The target is the signal transduction histidine kinase dimerisation/phosphoacceptor domain-containing protein from a Chloroflexota bacterium, and the binder is an antibody Fv, numbered sequentially along each chain.

Target sequence: METQGQANVWQELAELVNALPLEERRRLRDALRRWTHDLGHNIGLVRTSEGLMRREMEQAALVVDTELLDIIGGAARSLMELLAEVRQLPEHIDDKTP

Starting design, heavy and light chains: VH: QVQLQESGPGLVKPSETLSLTCTVSGGSSSNTLLYYGWIRQPPGKGLEWIGSIEGKDKTSYNPSLKSRVTISVDTSKNQFSLKMNSMTAADTAVYYCARQDVSIIKIGGRYYPGIKEYWGQGTLVTVSS VL: QSALTQPPSVSGAPGQRVAISCTGSSANIAGPDGFHWYQQLPRTAPKLLIYGDKLRESGVPDRFSGSQSGTSASLVITGLQPEDEADYFCQSVDYVNERRVFGTGTKVTVL

Predicted complex (target, then binder):
Amino acid sequence: METQGQANVWQELAELVNALPLEERRRLRDALRRWTHDLGHNIGLVRTSEGLMRREMEQAALVVDTELLDIIGGAARSLMELLAEVRQLPEHIDDKTP
Amino acid sequence: QVQLQESGPGLVKPSETLSLTCTVSGGSSSNTLLYYGWIRQPPGKGLEWIGSIEGKDKTSYNPSLKSRVTISVDTSKNQFSLKMNSMTAADTAVYYCARQDVSIIKIGGRYYPGIKEYWGQGTLVTVSS
Amino acid sequence: QSALTQPPSVSGAPGQRVAISCTGSSANIAGPDGFHWYQQLPRTAPKLLIYGDKLRESGVPDRFSGSQSGTSASLVITGLQPEDEADYFCQSVDYVNERRVFGTGTKVTVL
């Protein structure tokens, strides 16, 4: 039983950030966007590399246990979902209003 | 040289099923992932992604269409197909097939995806009674 | 309806710079593959120009460049040429949902 829907913690954090001076809000929003972009880039490389390894194994007719590749692919997918959540934070930061 | 060619009926009656096939020639590098996709464009309007398939069975569909769309691959014939049920006049469009080849490349000491895309010329499908 | 908004048209004189914006309404629009940009010349299939926000497909002139900030992307054409007159579409990749969304399209007119 989920006793409560989780409040949108990213909106709550954005409200705290929005109480800061405008220049600090802009700095934090830009830093968060850069960080999440770089993270997404690297997760994408992991996912593409896992896919290429599977194709190479199939083309070489290798009979191997793919459990480690399954774990890698699943972890990358889970990281993508977490990243999508974190991206809400910079999108709710007000970088316009003084 | 990779070439894609759509084939199928140009006219479909309302409520019937559209069936299109894309034939691919020219092969691929062994070190790429292949994604096969369908995109449509109503005359004079923008592009709409319909869906794609990686390998033989990993499909992704546009949520607004997914209840009536099926994409499949026949690797023995170098073909992939689109089926779309319950066609209406709103489905009149040019239908494109495309293949995206994804690799990993290195630029300035960092790794990036390398993408090359190949598109068919498009085929007009008109839905009319 | 697309969730990515582009201006309906932009124009510039030859040699000028034009910029095309692509703005999403959802925080989940940009994924690891980022934004792609397509050029569609009249009566032809779209052609990939920019992928992953700023990487050019082979053969694309360096006067085409892309950038991304949050849920927005931008395509810039410098040194505008008459052959650049076309429709331009952005596309975002929603990696979590394995979904691709095209923008509304922008007609570039060379004056």

Every structure and every effect below is computed, the effects from an interface score on a predicted model; none has been measured.

We begin with heavy L34F/heavy S103R/heavy I104V. Scoring this variant suggests poorer binding to the target. In CDR-H3, I104 packs on target T48, S49 and L52, and V104 only grazes them. S103, which brushes T48, becomes an arginine with no steady contact. In CDR-H1, F34 still packs on R55, as L34 did. The likeliest reason is the smaller valine, which offers less hydrophobic surface, though the three substitutions are not separated. The starting design remains the current lead.

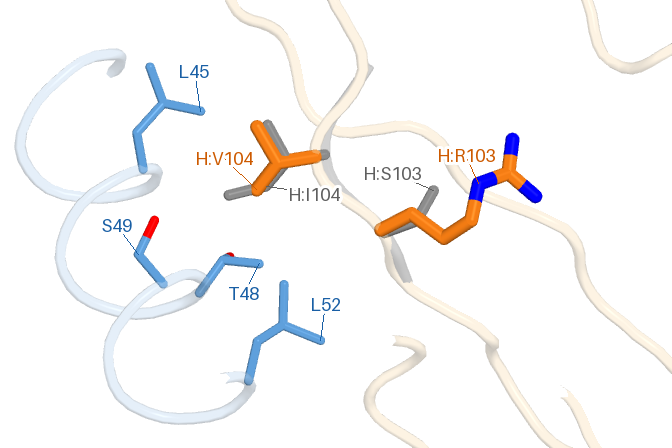
Close-up of heavy I104V and S103R with target L45, T48, S49 and L52; the old side chains are gray, the new ones orange and the target's residues blue. These views use one predicted model apiece and draw its polar contacts as dashes; the text goes by what most predictions agree on, which may be fewer bonds.

Next, heavy N31T/heavy Y111W/light G31D on the target: probable wash. Y111, in CDR-H3, packs on target L45 while its backbone hydrogen-bonds to H41, and W111 does both. T31 in CDR-H1 gains a hydrogen bond to Q59, and light D31 in CDR-L1 lightly touches R87. Tryptophan is also large and aromatic, which probably explains why the L45 contact survives. None of the three is carried forward.

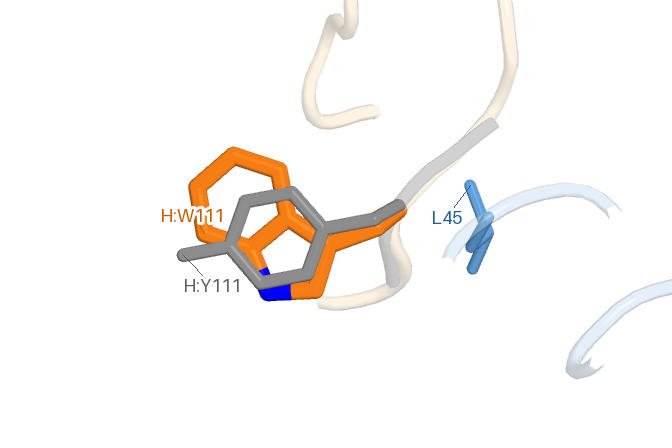
Close-up of heavy Y111W with target L45.

Now heavy L33K/light A27D/light D53Y/light Y95I. With these introduced, the predicted affinity of the binder for the target fell. In the lead, heavy L33 (CDR-H1) packs on T48, G51 and L52, and light Y95 (CDR-L3) on R47 and M80, while light A27 and D53 make only slight contacts with R87 and H37. The variant's pose is too uncertain to read new contacts from. One plausible cause is lysine's charge, a poor replacement for leucine against L52, but four substitutions came together. The lead is unchanged.

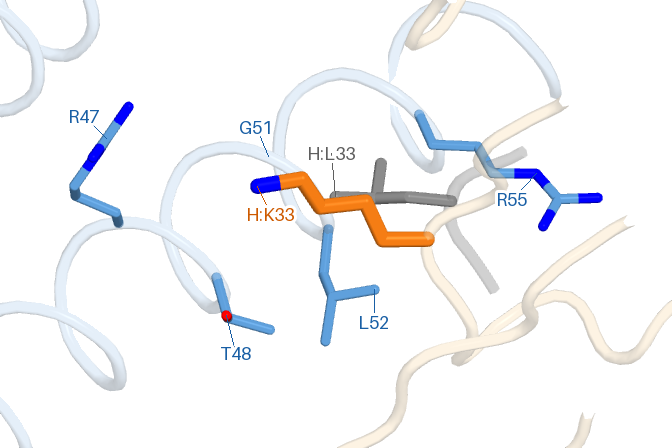
Close-up of heavy L33K with target R47, T48, G51, L52 and R55.

Light V96I is a single substitution, so its effect can be read cleanly. The binder with V96I should bind the target as avidly as the current lead. V96, in CDR-L3, packs on target M80 and E81; I96 keeps M80 and loses E81, while heavy I104 picks up L45. Valine and isoleucine are both aliphatic and close in size, which probably accounts for the small effect. The lead keeps V96.

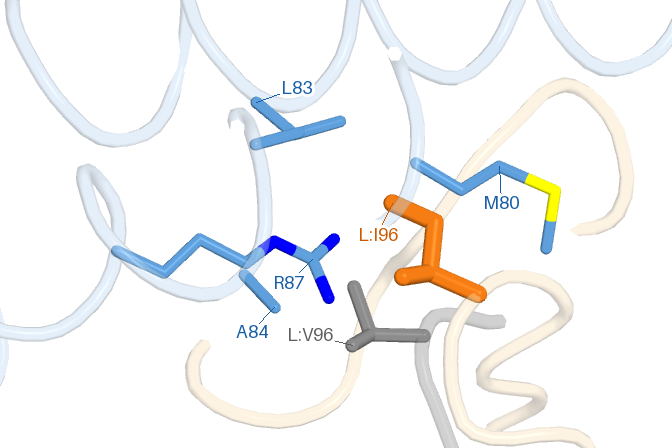
Close-up of light V96I, the old binder laid onto the new pose, with target M80, L83, A84 and R87.

Consider heavy S29Q/heavy I104E/light D53H. This variant is likely to bind the target far less avidly than the current lead. I104 packs on T48, S49 and L52, whereas S29 (CDR-H1) and light D53 (CDR-L2) only brush R55 and H37. The model does not settle on a trustworthy arrangement for the variant. Glutamate's negative charge is a probable culprit, since it replaces a greasy side chain facing L52, though the other two substitutions may contribute. The lead stands.

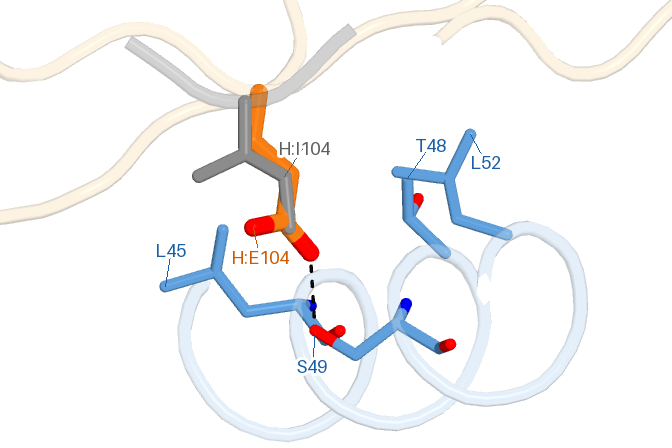
Close-up of heavy I104E with target L45, T48, S49 and L52.

The next variant is heavy V102W/light A27L/light A30Q. If I had to sum it up in a word, the prediction would be: worse. Yet contacts increase. Heavy W102 (CDR-H3) packs on T48, where V102 only grazed T48 and L52. In CDR-L1, L27 packs on Q88 and E91, and Q30 packs on R87 with a backbone hydrogen bond to it, where both alanines barely met R87. The contacts do not explain the loss; perhaps the larger side chains carry a cost elsewhere. Nothing is carried forward.

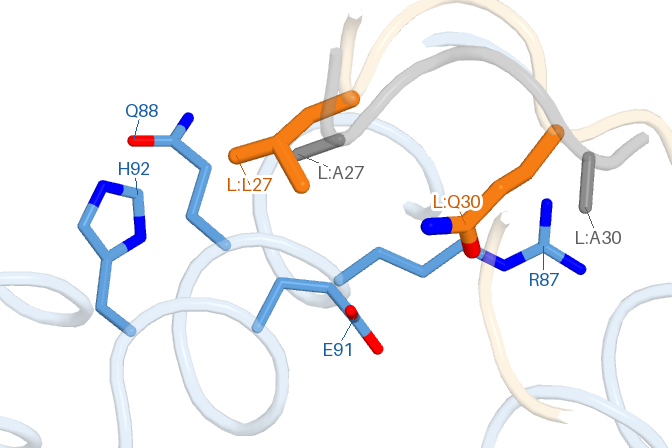
Close-up of light A27L and A30Q with target R87, Q88, E91 and H92.

Scoring heavy L33Y/heavy S103W/light D53G suggests poorer binding to the target. L33 again gives up its place against T48, G51 and L52, this time to a tyrosine. S103 had only a light touch on T48, and light D53 one on H37. The new contacts cannot be read with confidence. Tyrosine and tryptophan are much bulkier than the residues they replace, so crowding is a fair guess, but the variant does not say which substitution matters. The lead is still the starting design.

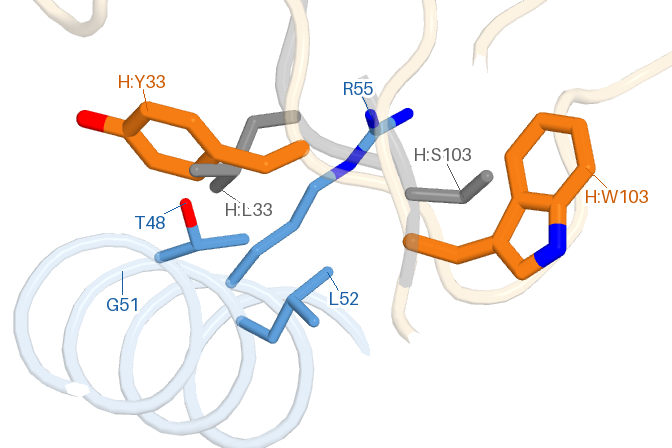
Close-up of heavy L33Y and S103W with target T48, G51, L52 and R55.

Heavy S30T, alone, on the target: probable wash. S30 sits in CDR-H1 and lightly touches target R55 and Q59; T30 touches only Q59, and just as lightly. The substitution adds one methyl group and keeps the hydroxyl, so a small effect is unsurprising. S30 stays in the lead.

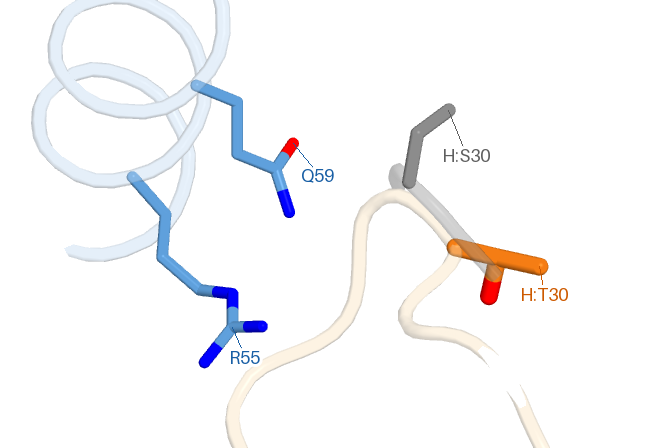
Close-up of heavy S30T with target R55 and Q59.

With heavy I104E/light A30P/light Y95N introduced, the predicted affinity of the binder for the target fell a long way. I104 and light Y95 are both packing residues, the first on T48, S49 and L52, the second on R47 and M80; light A30 only skims R87. No dependable contacts can be assigned to the replacements. Glutamate at 104 now appears in two heavily penalized variants, which fits the idea that charge is unwelcome there, although it had company both times. The lead does not move.

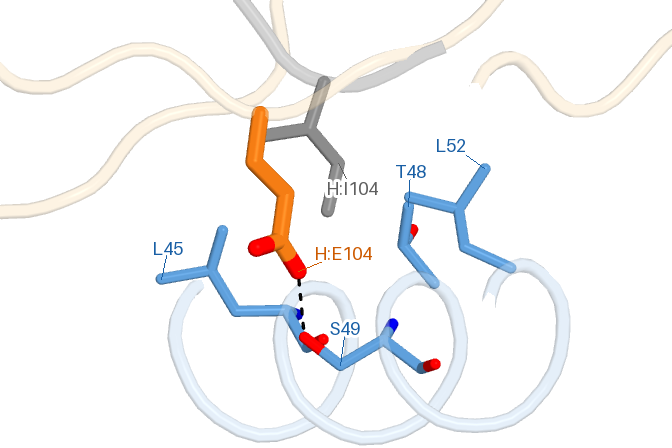
Close-up of heavy I104E with target L45, T48, S49 and L52.

Next comes heavy I104Y/heavy Y111D/light A27R/light D53S. The binder with these four should bind the target far less avidly than the current lead. Two CDR-H3 anchors change at once: I104, and Y111, which packs on L45 and hydrogen-bonds to H41 through its backbone. Light A27 and D53 have only slight contacts, with R87 and H37. The variant's own interface is poorly defined. Aspartate swaps an aromatic ring for a small charged group beside L45, a likely part of the damage. The lead is kept.

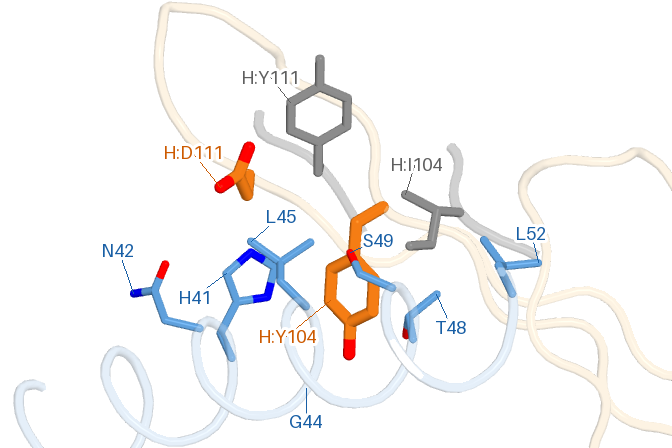
Close-up of heavy I104Y and Y111D with target H41, N42, G44, L45, T48, S49 and L52.

Now heavy N31D/heavy P113V/light V96I. This variant is likely to bind the target more avidly than the current lead. In CDR-H3, P113 only skims H41 and L45, while V113 packs on L45, and I104 now reaches L45 as well. Light I96 packs on A84 instead of M80 and E81. D31 brushes L52 just as N31 did. The extra aliphatic packing around L45 may be the reason. V96I alone was neutral, so the gain probably needs N31D, P113V or the combination. All three are carried forward in the new lead.

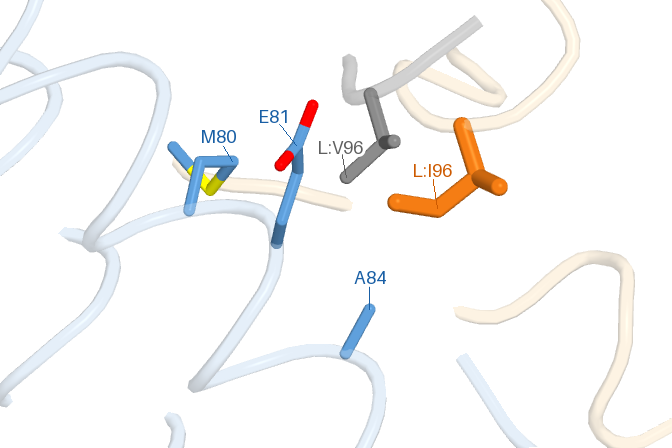
Close-up of light V96I with target M80, E81 and A84.

On this lead, take heavy S30M alone. If I had to sum it up in a word, the prediction would be: worse, and by a wide margin. S30 lightly touches Q59; M30 has no steady contact with the target, and the whole binder settles into a different pose. Methionine is longer and lacks serine's hydroxyl, which may disfavor the original arrangement, but the contacts do not show why the shift occurs. S30 is retained.

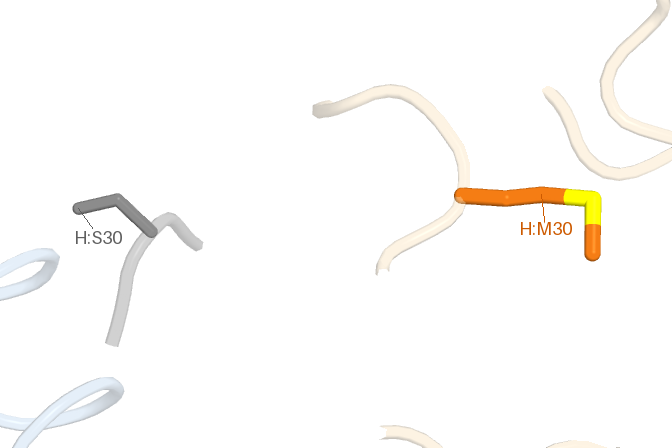
Close-up of heavy S30M, the old binder laid onto the new pose, with no target residue close enough to be drawn.

Light N28S is another single substitution, in CDR-L1. Scoring it suggests better binding to the target. Neither N28 nor S28 has a steady contact with the target, so the contacts offer no explanation. An indirect effect, perhaps on the loop itself, is possible but unproven. S28 joins the current lead.

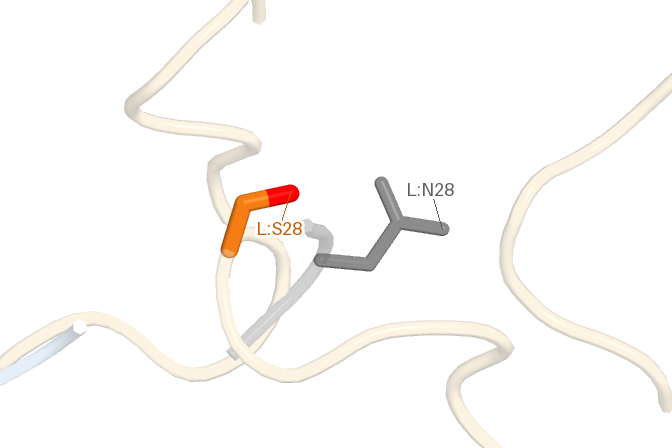
Close-up of light N28S, the old binder laid onto the new pose, with no target residue close enough to be drawn.

Heavy I104D/heavy Y111V/heavy V113Y on the target: probable impairment, and a large one. All three positions lie in CDR-H3 and all meet L45: I104 packs on L45 and T48, Y111 on L45 with its backbone hydrogen bond to H41, and V113 on G44 and L45. The replacements have no reliable placement. Aspartate at 104 brings charge to a hydrophobic contact, a probable problem, though the blame cannot be divided among the three. The lead is untouched.

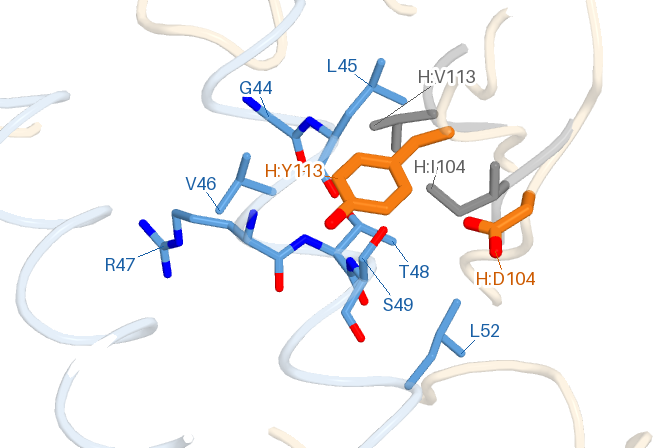
Close-up of heavy V113Y and I104D, the variant laid onto the earlier design's pose, with target G44, L45, V46, R47, T48, S49 and L52.

Next, heavy S30T/heavy Q100R/heavy E117D/light K54S. With these introduced, the predicted affinity of the binder for the target rose. T30 packs on Q59, where S30 only touched it and R55. Heavy 100 and 117 (CDR-H3) and light 54 (CDR-L2) have no steady target contact before or after. L33 packs on T48 and gives up R55. Threonine's extra methyl may help against Q59, but S30T alone was neutral on the starting design, so the credit stays shared. All four enter the lead.

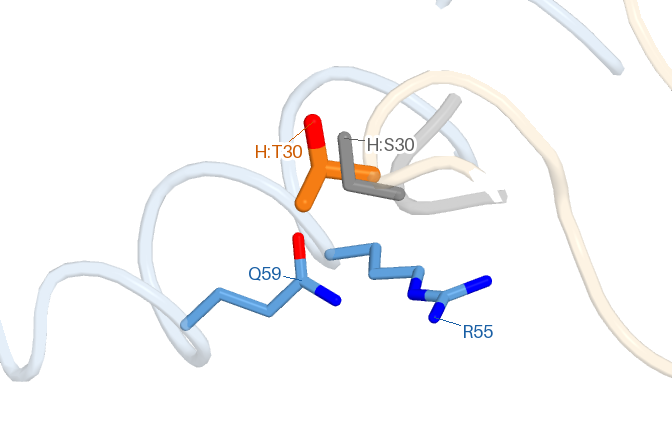
Close-up of heavy S30T with target R55 and Q59.

Heavy I104L tests the key CDR-H3 position by itself. The binder with I104L should bind the target as avidly as the current lead. I104 packs on L45 and T48; L104 packs on T48, S49 and L52, while neighboring V113 loses its packing on L45. Leucine and isoleucine are equally hydrophobic in kind and alike in size, so the trade plausibly comes out even. I104 is kept.

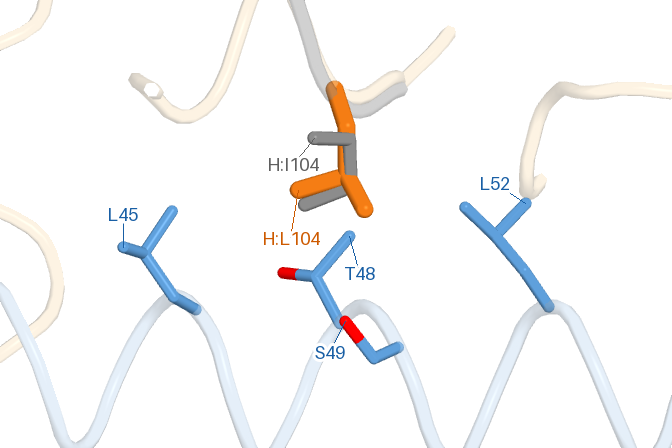
Close-up of heavy I104L with target L45, T48, S49 and L52.

Finally, heavy V113A/light P32L/light D53P/light Y95L. This variant is likely to bind the target less avidly than the current lead. L32 gains packing, meeting G40 and G44 besides I43 and M80. Against that, A113 only grazes L45, and P53 packs on H37 without D53's hydrogen bond. L95 still packs on M80, L83 and A84 but loses Y95's hydrogen bonds to R77, R87 and the backbone of A84. Leucine's side chain cannot hydrogen-bond, which probably contributes. The lead holds.

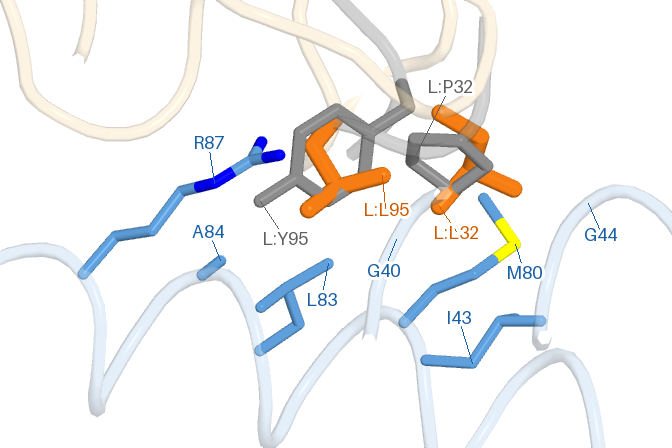
Close-up of light P32L and Y95L with target G40, I43, G44, M80, L83, A84 and R87.

The best design overall is therefore the lead carrying heavy S30T, N31D, Q100R, P113V and E117D with light N28S, K54S and V96I. It is predicted to bind far better than the starting design.

Best design, heavy and light chains: VH: QVQLQESGPGLVKPSETLSLTCTVSGGSSTDTLLYYGWIRQPPGKGLEWIGSIEGKDKTSYNPSLKSRVTISVDTSKNQFSLKMNSMTAADTAVYYCARRDVSIIKIGGRYYVGIKDYWGQGTLVTVSS VL: QSALTQPPSVSGAPGQRVAISCTGSSASIAGPDGFHWYQQLPRTAPKLLIYGDSLRESGVPDRFSGSQSGTSASLVITGLQPEDEADYFCQSVDYINERRVFGTGTKVTVL

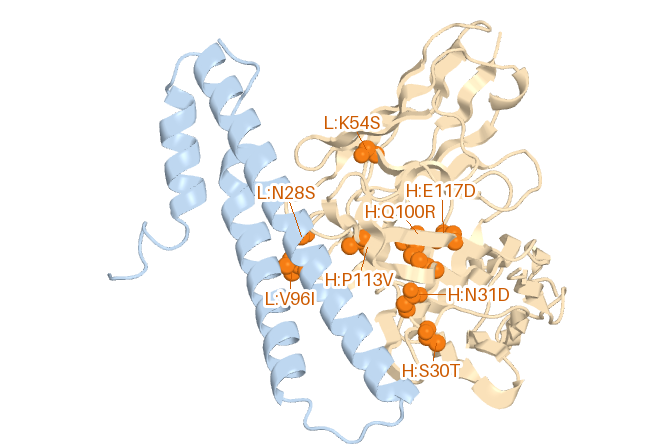
The whole final complex, with the target pale blue, the binder pale orange and the side chains that differ from the start shown as orange spheres.

What does this target want from a binder? The predictions favor a hydrophobic heavy-chain surface against its helices, around L45, T48 and L52. Heavy 104 is the clearest case: isoleucine and leucine are interchangeable, while variants with valine, tyrosine, aspartate or glutamate there all lose, the acidic ones heavily, though always alongside other substitutions. Heavy L33 is best left alone, since lysine and tyrosine both appear in weaker variants. Heavy 111 favors a large aromatic: tryptophan is tolerated, and aspartate and valine occur only in heavy losses. Heavy 113 seems to suit valine, with proline, alanine and tyrosine all in less favored designs.

At the edge of the heavy chain, position 30 should stay small and hydroxyl-bearing. Serine and threonine serve; methionine alone is strongly disfavored.

The light chain calls for more polarity. Keep Y95, which combines packing on M80, L83 and A84 with hydrogen bonds; isoleucine, asparagine and leucine all sit in losing variants. Keep D53 near H37, as five different replacements came with losses, none tested alone. An aliphatic residue at 96 suits M80, E81 and A84. Light D33 and E98 form predicted salt bridges with R47 and R77, so acidic groups facing those arginines are worth preserving.

Avoid, then, charge at heavy 104, bulk added simply to gain contacts, and the assumption that only touching residues matter: light N28S improves the prediction without touching the target at all.